The target was DNA-directed RNA polymerase subunit omega from Lentisphaera.

Target sequence: MENSYIANALEVIGDKNVLVNLAAKRASQINKGDHPLIDTPRDAHNRPLVLSTLEIALIEIAEGKVTFEHIEA

Starting nanobody, numbered sequentially along the chain: QVQLQESGGGLVQPGGSLRLSCAASGRLDNIRAASWFRQAPGKEREFVATALWSSGGTFYADSVQGRFTVSRDNAKNTVYLQMNSLKPEDTAVYYCAIVQPPSRGSILRYWGQGTQVTVSS

Folding the sequences together gives this model.
Amino acid sequence: MENSYIANALEVIGDKNVLVNLAAKRASQINKGDHPLIDTPRDAHNRPLVLSTLEIALIEIAEGKVTFEHIEA
Amino acid sequence: QVQLQESGGGLVQPGGSLRLSCAASGRLDNIRAASWFRQAPGKEREFVATALWSSGGTFYADSVQGRFTVSRDNAKNTVYLQMNSLKPEDTAVYYCAIVQPPSRGSILRYWGQGTQVTVSS
Repeated sequence: MENSYIANALEVIGDKNVLVNLAAKRASQINKGDHPLIDTPRDAHNRPLVLSTLEIALIEIAEGKVTFEHIEA
Repeated sequence: QVQLQESGGGLVQPGGSLRLSCAASGRLDNIRAASWFRQAPGKEREFVATALWSSGGTFYADSVQGRFTVSRDNAKNTVYLQMNSLKPEDTAVYYCAIVQPPSRGSILRYWGQGTQVTVSS
């Protein structure tokens, strides 16, 4: 897993315990079929990156896109 | 640069309420989140609450969950912390912080100067 995803999400959220809980819940939702809140990032050759659900969740958090309603629903 | 100024602190009795404000000025585009932290004398600074800017999602430390509410007013570039049911353990200097996306890889975080909250009989 890319360490910069974790560091960025942590800086946005402000707390490790909140981040761990939020990321796990969001990744589980995506695994169950929820649509990601981000467009798939692309590499230098304009090809979609292959990301785990946890990586997707961390990027969503770092972009400030996650809510309680999205997580708790 | 971003400048942050906290206000609204003061002396309050246990069980009372206060509303803190954090006024932001300067380059305010693309804010990702606003947060509150606090530091009591002789202790490490601790997380209190975060509001995500785009989605409006809010998150809290366990010690304040259900008593504190973070919010914001986009038109005024101001972040608030409503503190209810205050306890002596909430006595601290409260700091707001804002996070913006990087121009070069690292997310930028800016801090205010702090406002004192004292909860005492």

All structures and effects on binding were computed, and none was confirmed by experiment.

Introducing S55D/I107P/L108Y into the starting binder decreased its predicted affinity. In CDR2, Ser55 had hydrogen-bonded to the backbone of target Gly64 and Val66 and touched Lys65 and Thr67; Asp55 kept only the Thr67 contact, and binder Leu52 lost target Gly64. In CDR3, Pro107 retained target Glu11 but lost Asn8, while Tyr108 only grazed Glu11. A carboxylate cannot donate hydrogen bonds as a hydroxyl does, which may have contributed. The starting design remained the current lead.

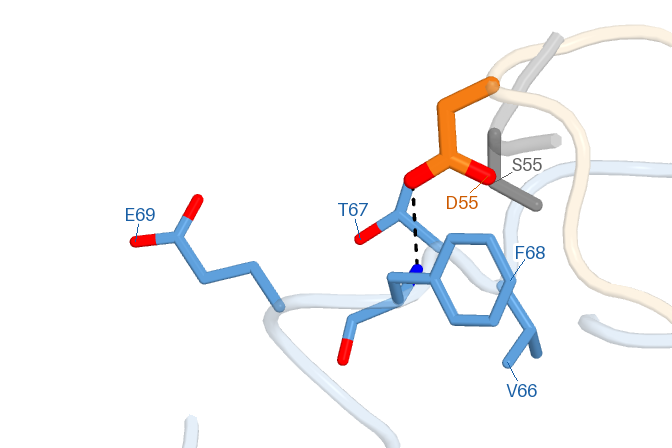
S55D near target Val66 to Glu69, with the old binder laid onto the new pose (old side chain gray, new orange, target residues blue). The close-ups each come from a single predicted structure, whose polar contacts are dashed; some don't hold up in repeat predictions, and the text doesn't count them.

With I107L/L108T applied, predicted binding was enhanced. Leu107 lay against target Asn8 and Glu11, as isoleucine had, and position 108 made no stable contact before or after. The only addition was between Arg32, in the binder's CDR1, and target Val12. Leucine may have fitted this helical surface better, but the contacts did not separate the two substitutions. This mutant became the current lead.

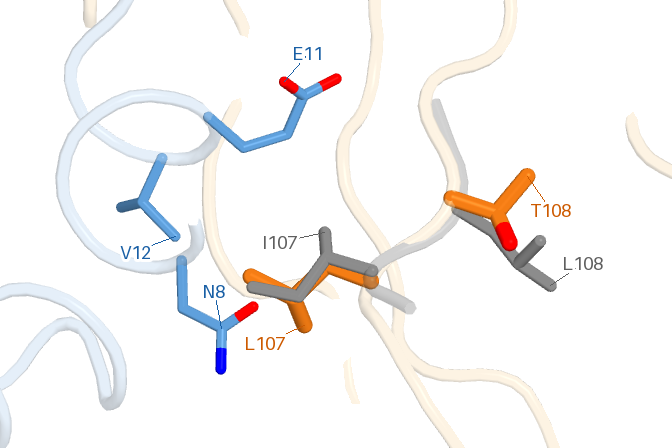
I107L/L108T with target Asn8, Glu11 and Val12.

The G56I/G57L/L107E substitutions sharply reduced predicted affinity, and the complex could not be modelled reliably. In the lead's CDR2, Gly56 had no lasting contact and Gly57 skimmed target Val66, Thr67 and Phe68. Large side chains may have denied this loop a shape open to glycine, while Glu107 would have brought a negative charge beside target Glu11. The mutant was discarded.

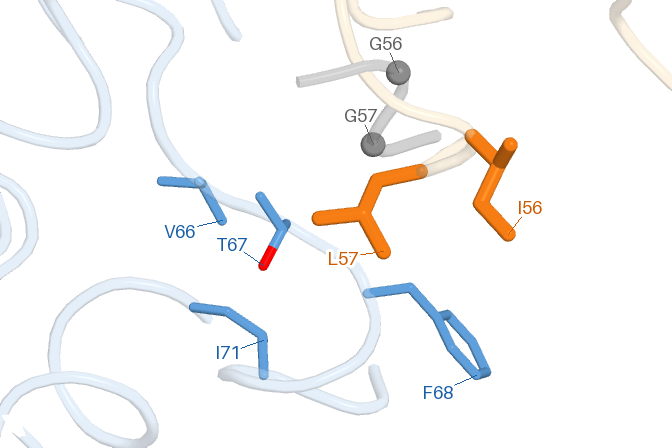
G57L and G56I with target Val66, Thr67, Phe68 and Ile71.

Grafting G56I/V99H/L107S onto the current lead greatly loosened its predicted grip, leaving no dependable binding mode. Binder Val99, in CDR3, had rested against target Glu11 and Val12. A larger, polar histidine there and a small serine at 107 probably suited this partly nonpolar patch poorly, although G56I, shared with the previous mutant, could also have been responsible. The lead was retained.

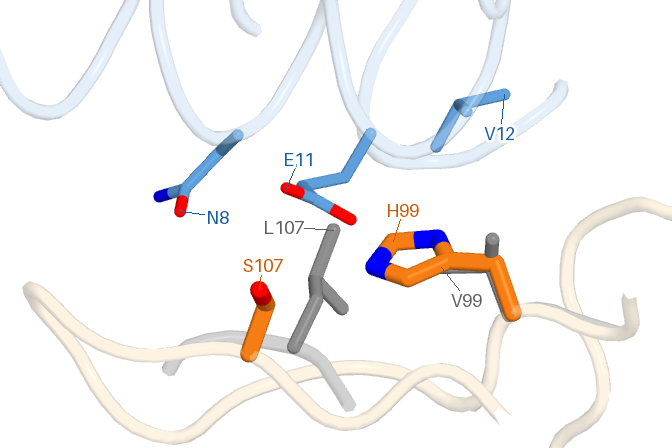
V99H and L107S with target Asn8, Glu11 and Val12.

A33I/S35Y/L107H was a large predicted loss for binding, and the mutant's position on the target was uncertain. In CDR1, Ala33 had contacted target Val12, and Ser35 had lain just within reach of Val12 and Ile13. Enlarging both may have crowded the interface, while His107 replaced a nonpolar side chain beside target Asn8 and Glu11. None was carried forward.

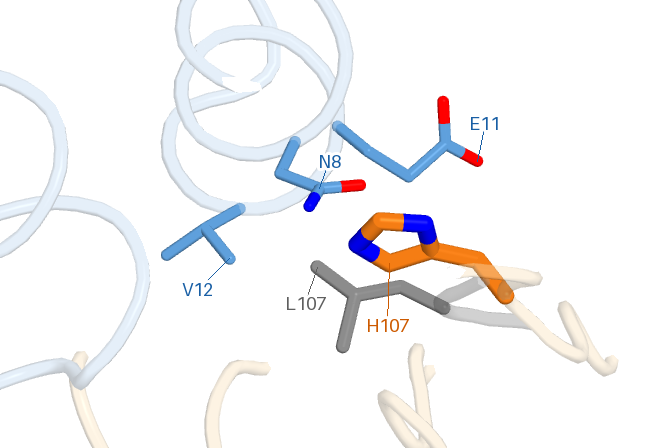
L107H near target Asn8, Glu11 and Val12, with the mutant laid onto the lead's pose.

Introducing T50D/S55D into the binder greatly decreased its predicted affinity, and no reliable complex emerged. Thr50, in CDR2, had both hydrogen-bonded to the backbone of target Ile13 and nestled against that residue. These substitutions thus replaced two hydroxyls that bound target backbone with charged groups, which are costly to bury. The lead stood.

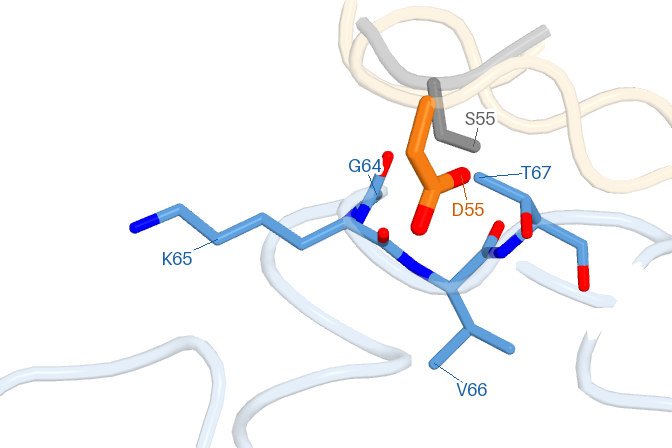
S55D near target Gly64 to Thr67, with the mutant laid onto the lead's pose.

With R32H/G57S applied, predicted binding was strongly reduced. His32 preserved the arginine's hydrogen bond to the backbone of target Ala62 and its contact with Glu63, but lost Val12. Ser57 gained a contact and a hydrogen bond to the backbone of target Phe68. However, binder Ser55 lost both hydrogen bonds to target Gly64, and binder Leu52 lost target Val66, suggesting that the new bond came with a costly shift of CDR2. Neither substitution was kept.

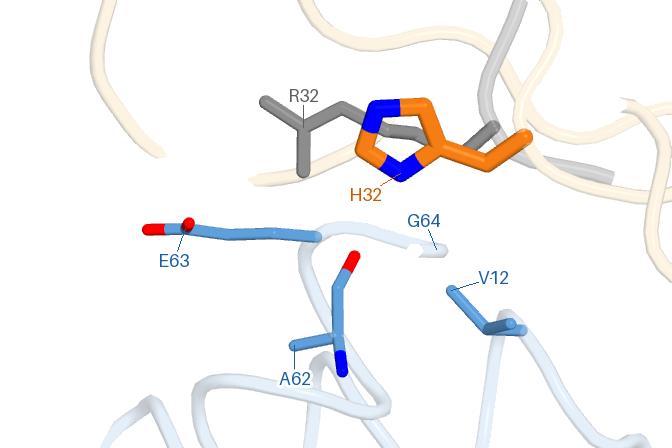
R32H with target Val12, Ala62, Glu63 and Gly64.

The A33R/T50W substitutions markedly reduced predicted affinity and left the binder without a credible placement. Both put very large side chains where small ones had met target Val12 and Ile13, and Trp50 removed the hydroxyl available to the Ile13 backbone. Lack of room was a likely explanation. The lead was unchanged.

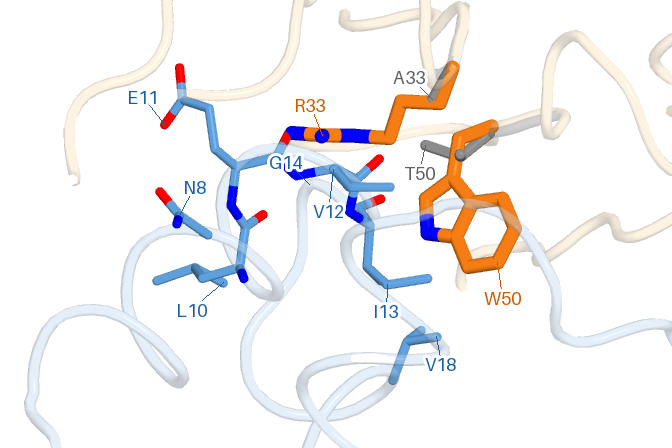
T50W and A33R near target Asn8, Leu10 to Gly14 and Val18, with the mutant laid onto the lead's pose.

Grafting R32K/T50S/S54I onto the current lead substantially loosened its predicted grip. Lys32 still touched target Glu63 but lost Val12 and the hydrogen bond to Ala62, so a positive charge alone did not reproduce arginine's contacts. Ser50 kept the hydrogen bond to target Ile13 but not the packing, presumably for want of threonine's methyl group. Ile54, in CDR2, lost serine's marginal contact with target Gly64. The mutant was set aside.

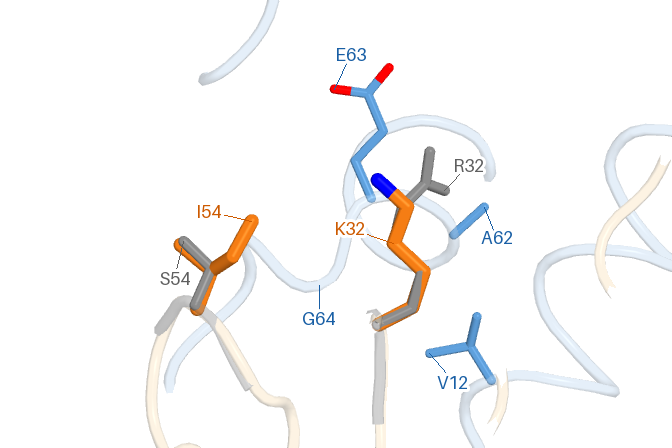
R32K and S54I with target Val12, Ala62, Glu63 and Gly64.

Q100M/P101R/L107P was predicted to be roughly binding-neutral. In CDR3, position 100 stayed clear of the target, and Arg101 gained only glancing contacts with target Asn8 and Ala62. Pro107 kept target Asn8 and Glu11 and added Val12, while the hydrogen bond from binder Arg32 moved from the backbone of target Ala62 to that of Glu63. Proline thus appeared tolerable in this setting, but the mutant did not replace the lead.

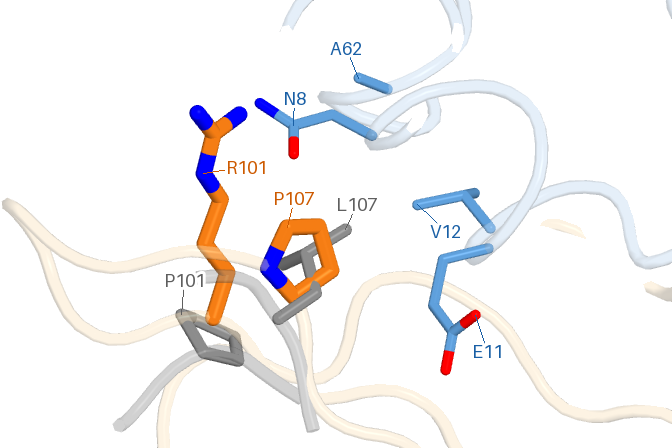
L107P and P101R with target Asn8, Glu11, Val12 and Ala62.

Introducing S54A/Q100I/P101K into the binder increased its predicted affinity. Ala54 brushed target Gly64 as serine had, and positions 100 and 101 made no persistent contact before or after. The contacts did not explain the gain; an indirect effect on loop shape was possible. This mutant became the current lead.

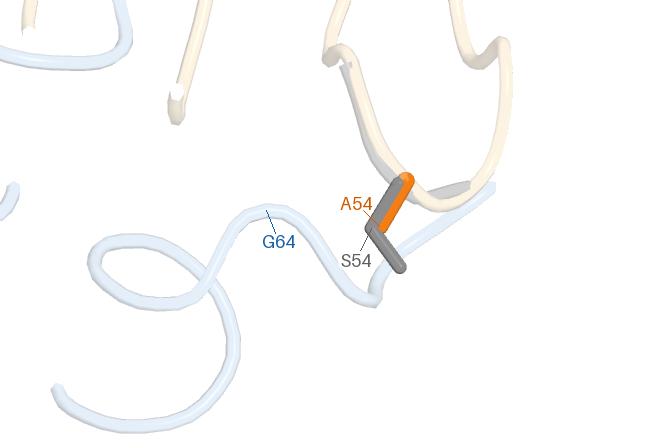
S54A with target Gly64.

With A34M/R104G/L107F applied, predicted binding was enhanced. Phe107 kept target Asn8 and exchanged Glu11 for Val12 and Ala62, spanning two helical segments. Its broad aromatic ring plausibly suited these nonpolar side chains. Positions 34, in CDR1, and 104, in CDR3, stayed off the target, but indirect contributions could not be excluded. All three substitutions entered the current lead.

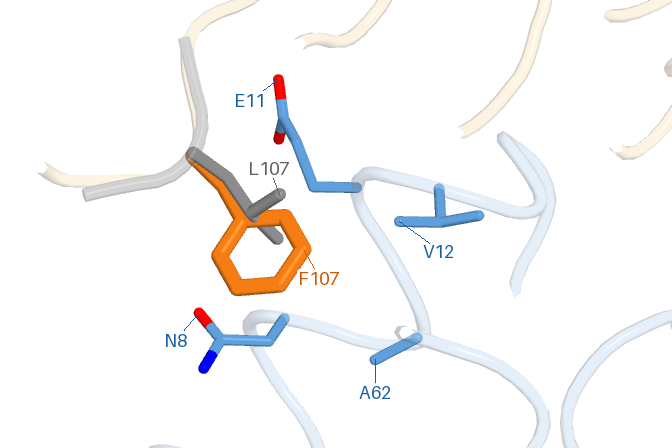
L107F with target Asn8, Glu11, Val12 and Ala62.

The T50R/G56R/G57K substitutions severely reduced predicted affinity, and no trustworthy complex was obtained. Arg50 put a long, charged side chain where threonine had fitted against target Ile13. Two more positive residues replaced the CDR2 glycines, of which Gly57 had lightly touched target Val66 and Thr67. Crowding, buried charge or an altered loop could each have contributed. The lead was retained.

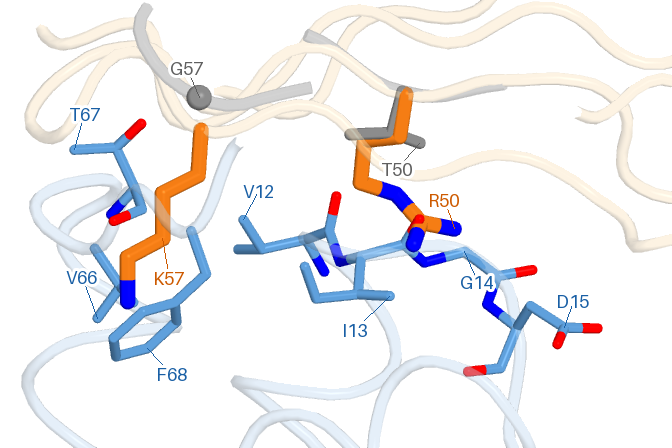
T50R and G57K near target Val12 to Asp15 and Val66 to Phe68, with the mutant laid onto the lead's pose.

Grafting T50Q/S55G/F107P onto the current lead greatly loosened its predicted grip, and the binding mode became uncertain. The mutant lacked the threonine that had bound target Ile13, the serine hydroxyl beside target Gly64 and Val66, and the aromatic ring over target Asn8, Val12 and Ala62. Three separate sites were probably weakened at once, and it was discarded.

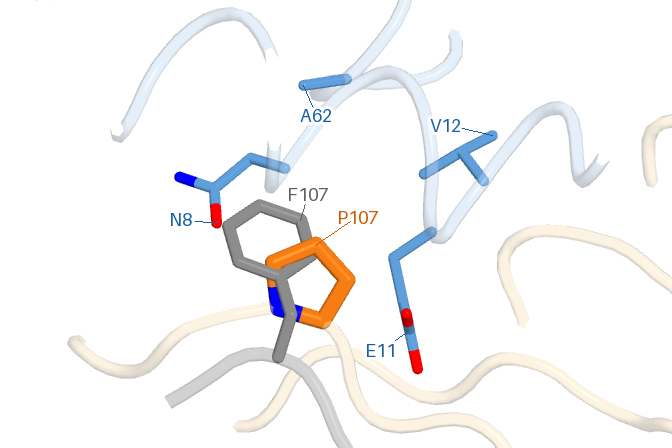
F107P with target Asn8, Glu11, Val12 and Ala62.

R32T/G57T/T58M was a predicted loss for binding. Thr57 hydrogen-bonded to the backbone of target Val66 and Phe68 and contacted Thr67, Phe68 and Ile71. Met58, unlike the threonine before it, reached target Phe68, and binder Phe59 gained target Ile71. However, Thr32 kept only target Val12, losing Glu63 and the Ala62 hydrogen bond, and binder Ser55 lost target Lys65. The added CDR2 contacts apparently did not compensate, and the lead stood.

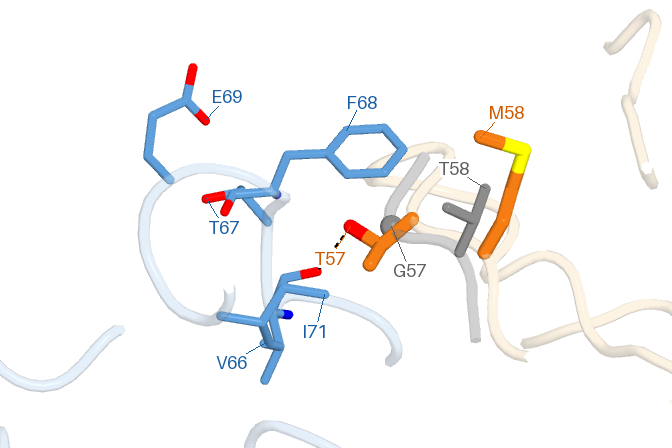
G57T and T58M with target Val66 to Glu69 and Ile71.

Introducing R32G/F59N/R109T into the binder sharply decreased its predicted affinity, with no reliable placement on the target. Phe59, in CDR2, had covered a hydrophobic patch of target Ile13, Val18 and Leu22, a poor match for asparagine. Arg109, in CDR3, had formed a salt bridge with target Glu11 and a hydrogen bond to its backbone. Threonine could not supply that charge, and Gly32 had no side chain to reach target Ala62 or Glu63. Any of these might have caused the loss, and none was kept.

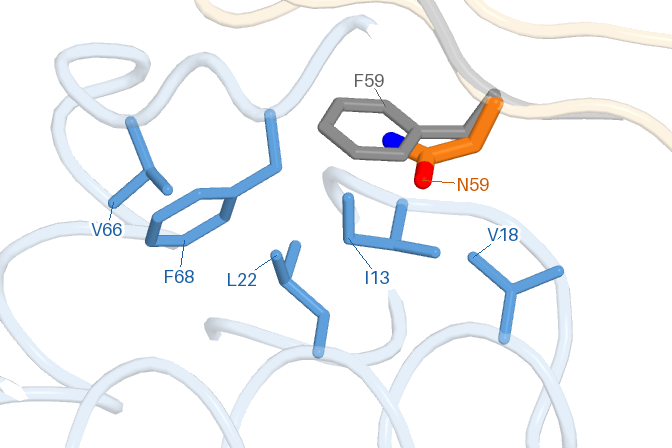
F59N near target Ile13, Val18, Leu22, Val66 and Phe68, with the mutant laid onto the lead's pose.

With W53S/F107P applied, predicted binding was strongly reduced. Position 53, in CDR2, only grazed target Gly64 with either residue. Pro107 kept target Asn8 and Val12 but traded Ala62 for Glu11, and binder Arg109 lost its salt bridge to target Glu11 while gaining a hydrogen bond through its own backbone. Because proline had been tolerated in one earlier mutant, the loss may have reflected removal of the phenylalanine ring, the different CDR3 context or a structural role for Trp53. The lead was unchanged.

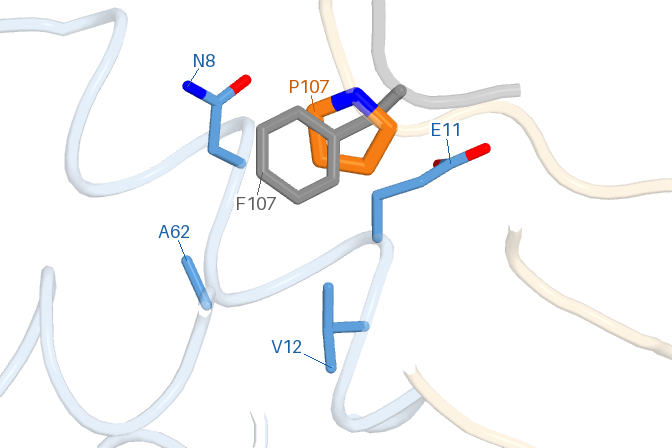
F107P with target Asn8, Glu11, Val12 and Ala62.

The L52V/T58Y/F107H substitutions reduced predicted affinity. In CDR2, the shorter Val52 kept target Gly64 but lost Ile13 and Val66, and binder Ser55 lost its hydrogen bonds to target Gly64 and its contact with Lys65. Tyr58 reached target Phe68. His107 kept target Asn8 and hydrogen-bonded to the backbone of Ala62, but lost Val12. The new contacts seemingly did not offset the lost nonpolar packing and CDR2 hydrogen bonds, and the mutant was not adopted.

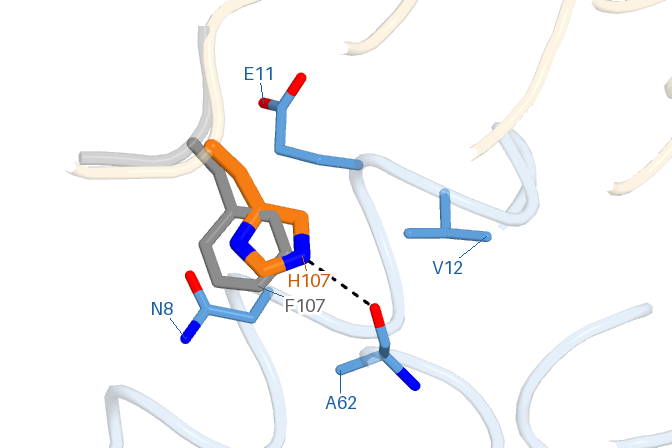
F107H with target Asn8, Glu11, Val12 and Ala62.

The best design was therefore the lead obtained with A34M/R104G/L107F, which differed from the start by A34M/S54A/Q100I/P101K/R104G/I107F/L108T. Its predicted binding was far better than that of the starting nanobody, and its interface was modelled with confidence.

Final sequence: QVQLQESGGGLVQPGGSLRLSCAASGRLDNIRAMSWFRQAPGKEREFVATALWASGGTFYADSVQGRFTVSRDNAKNTVYLQMNSLKPEDTAVYYCAIVIKPSGGSFTRYWGQGTQVTVSS

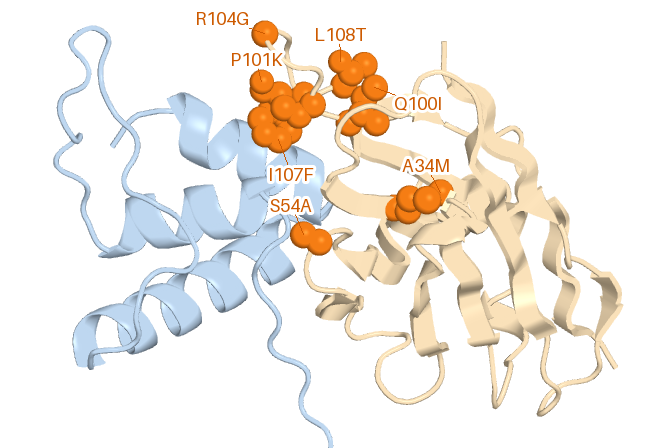
The final complex, with the target pale blue, the binder pale orange and side chains that differ from the start as orange spheres.

Overall, the predictions favored nonpolar packing around target Val12 and Ile13, flanked by hydrogen bonds to the target backbone. On the binder, this meant a small Ala33 and a compact Val99 against target Val12, Leu52 reaching target Ile13, Gly64 and Val66, and aromatic rings at 59, over target Ile13, Val18 and Leu22, and at 107, over target Asn8, Val12 and Ala62. Framework Phe37 and Phe47, which were never varied, covered target Gly14. The favored polar residues were Thr50, with a hydroxyl and a methyl for target Ile13; Ser55, for the backbone of target Gly64 and Val66; Arg32, for target Ala62 and Glu63; and Arg109, for the charge of target Glu11.

The predictions disfavored bulk at binder positions 33 and 50, charge at 50 and 55, polar side chains at 107, and replacement of Arg32, Gly56 or Gly57. Added contacts with target Phe68 came only in mutants that disturbed Ser55 and fared worse. Because every mutant combined substitutions, these preferences were inferences, and the predicted gains all came with Arg32, Thr50, Ser55, Phe59 and Arg109 left in place.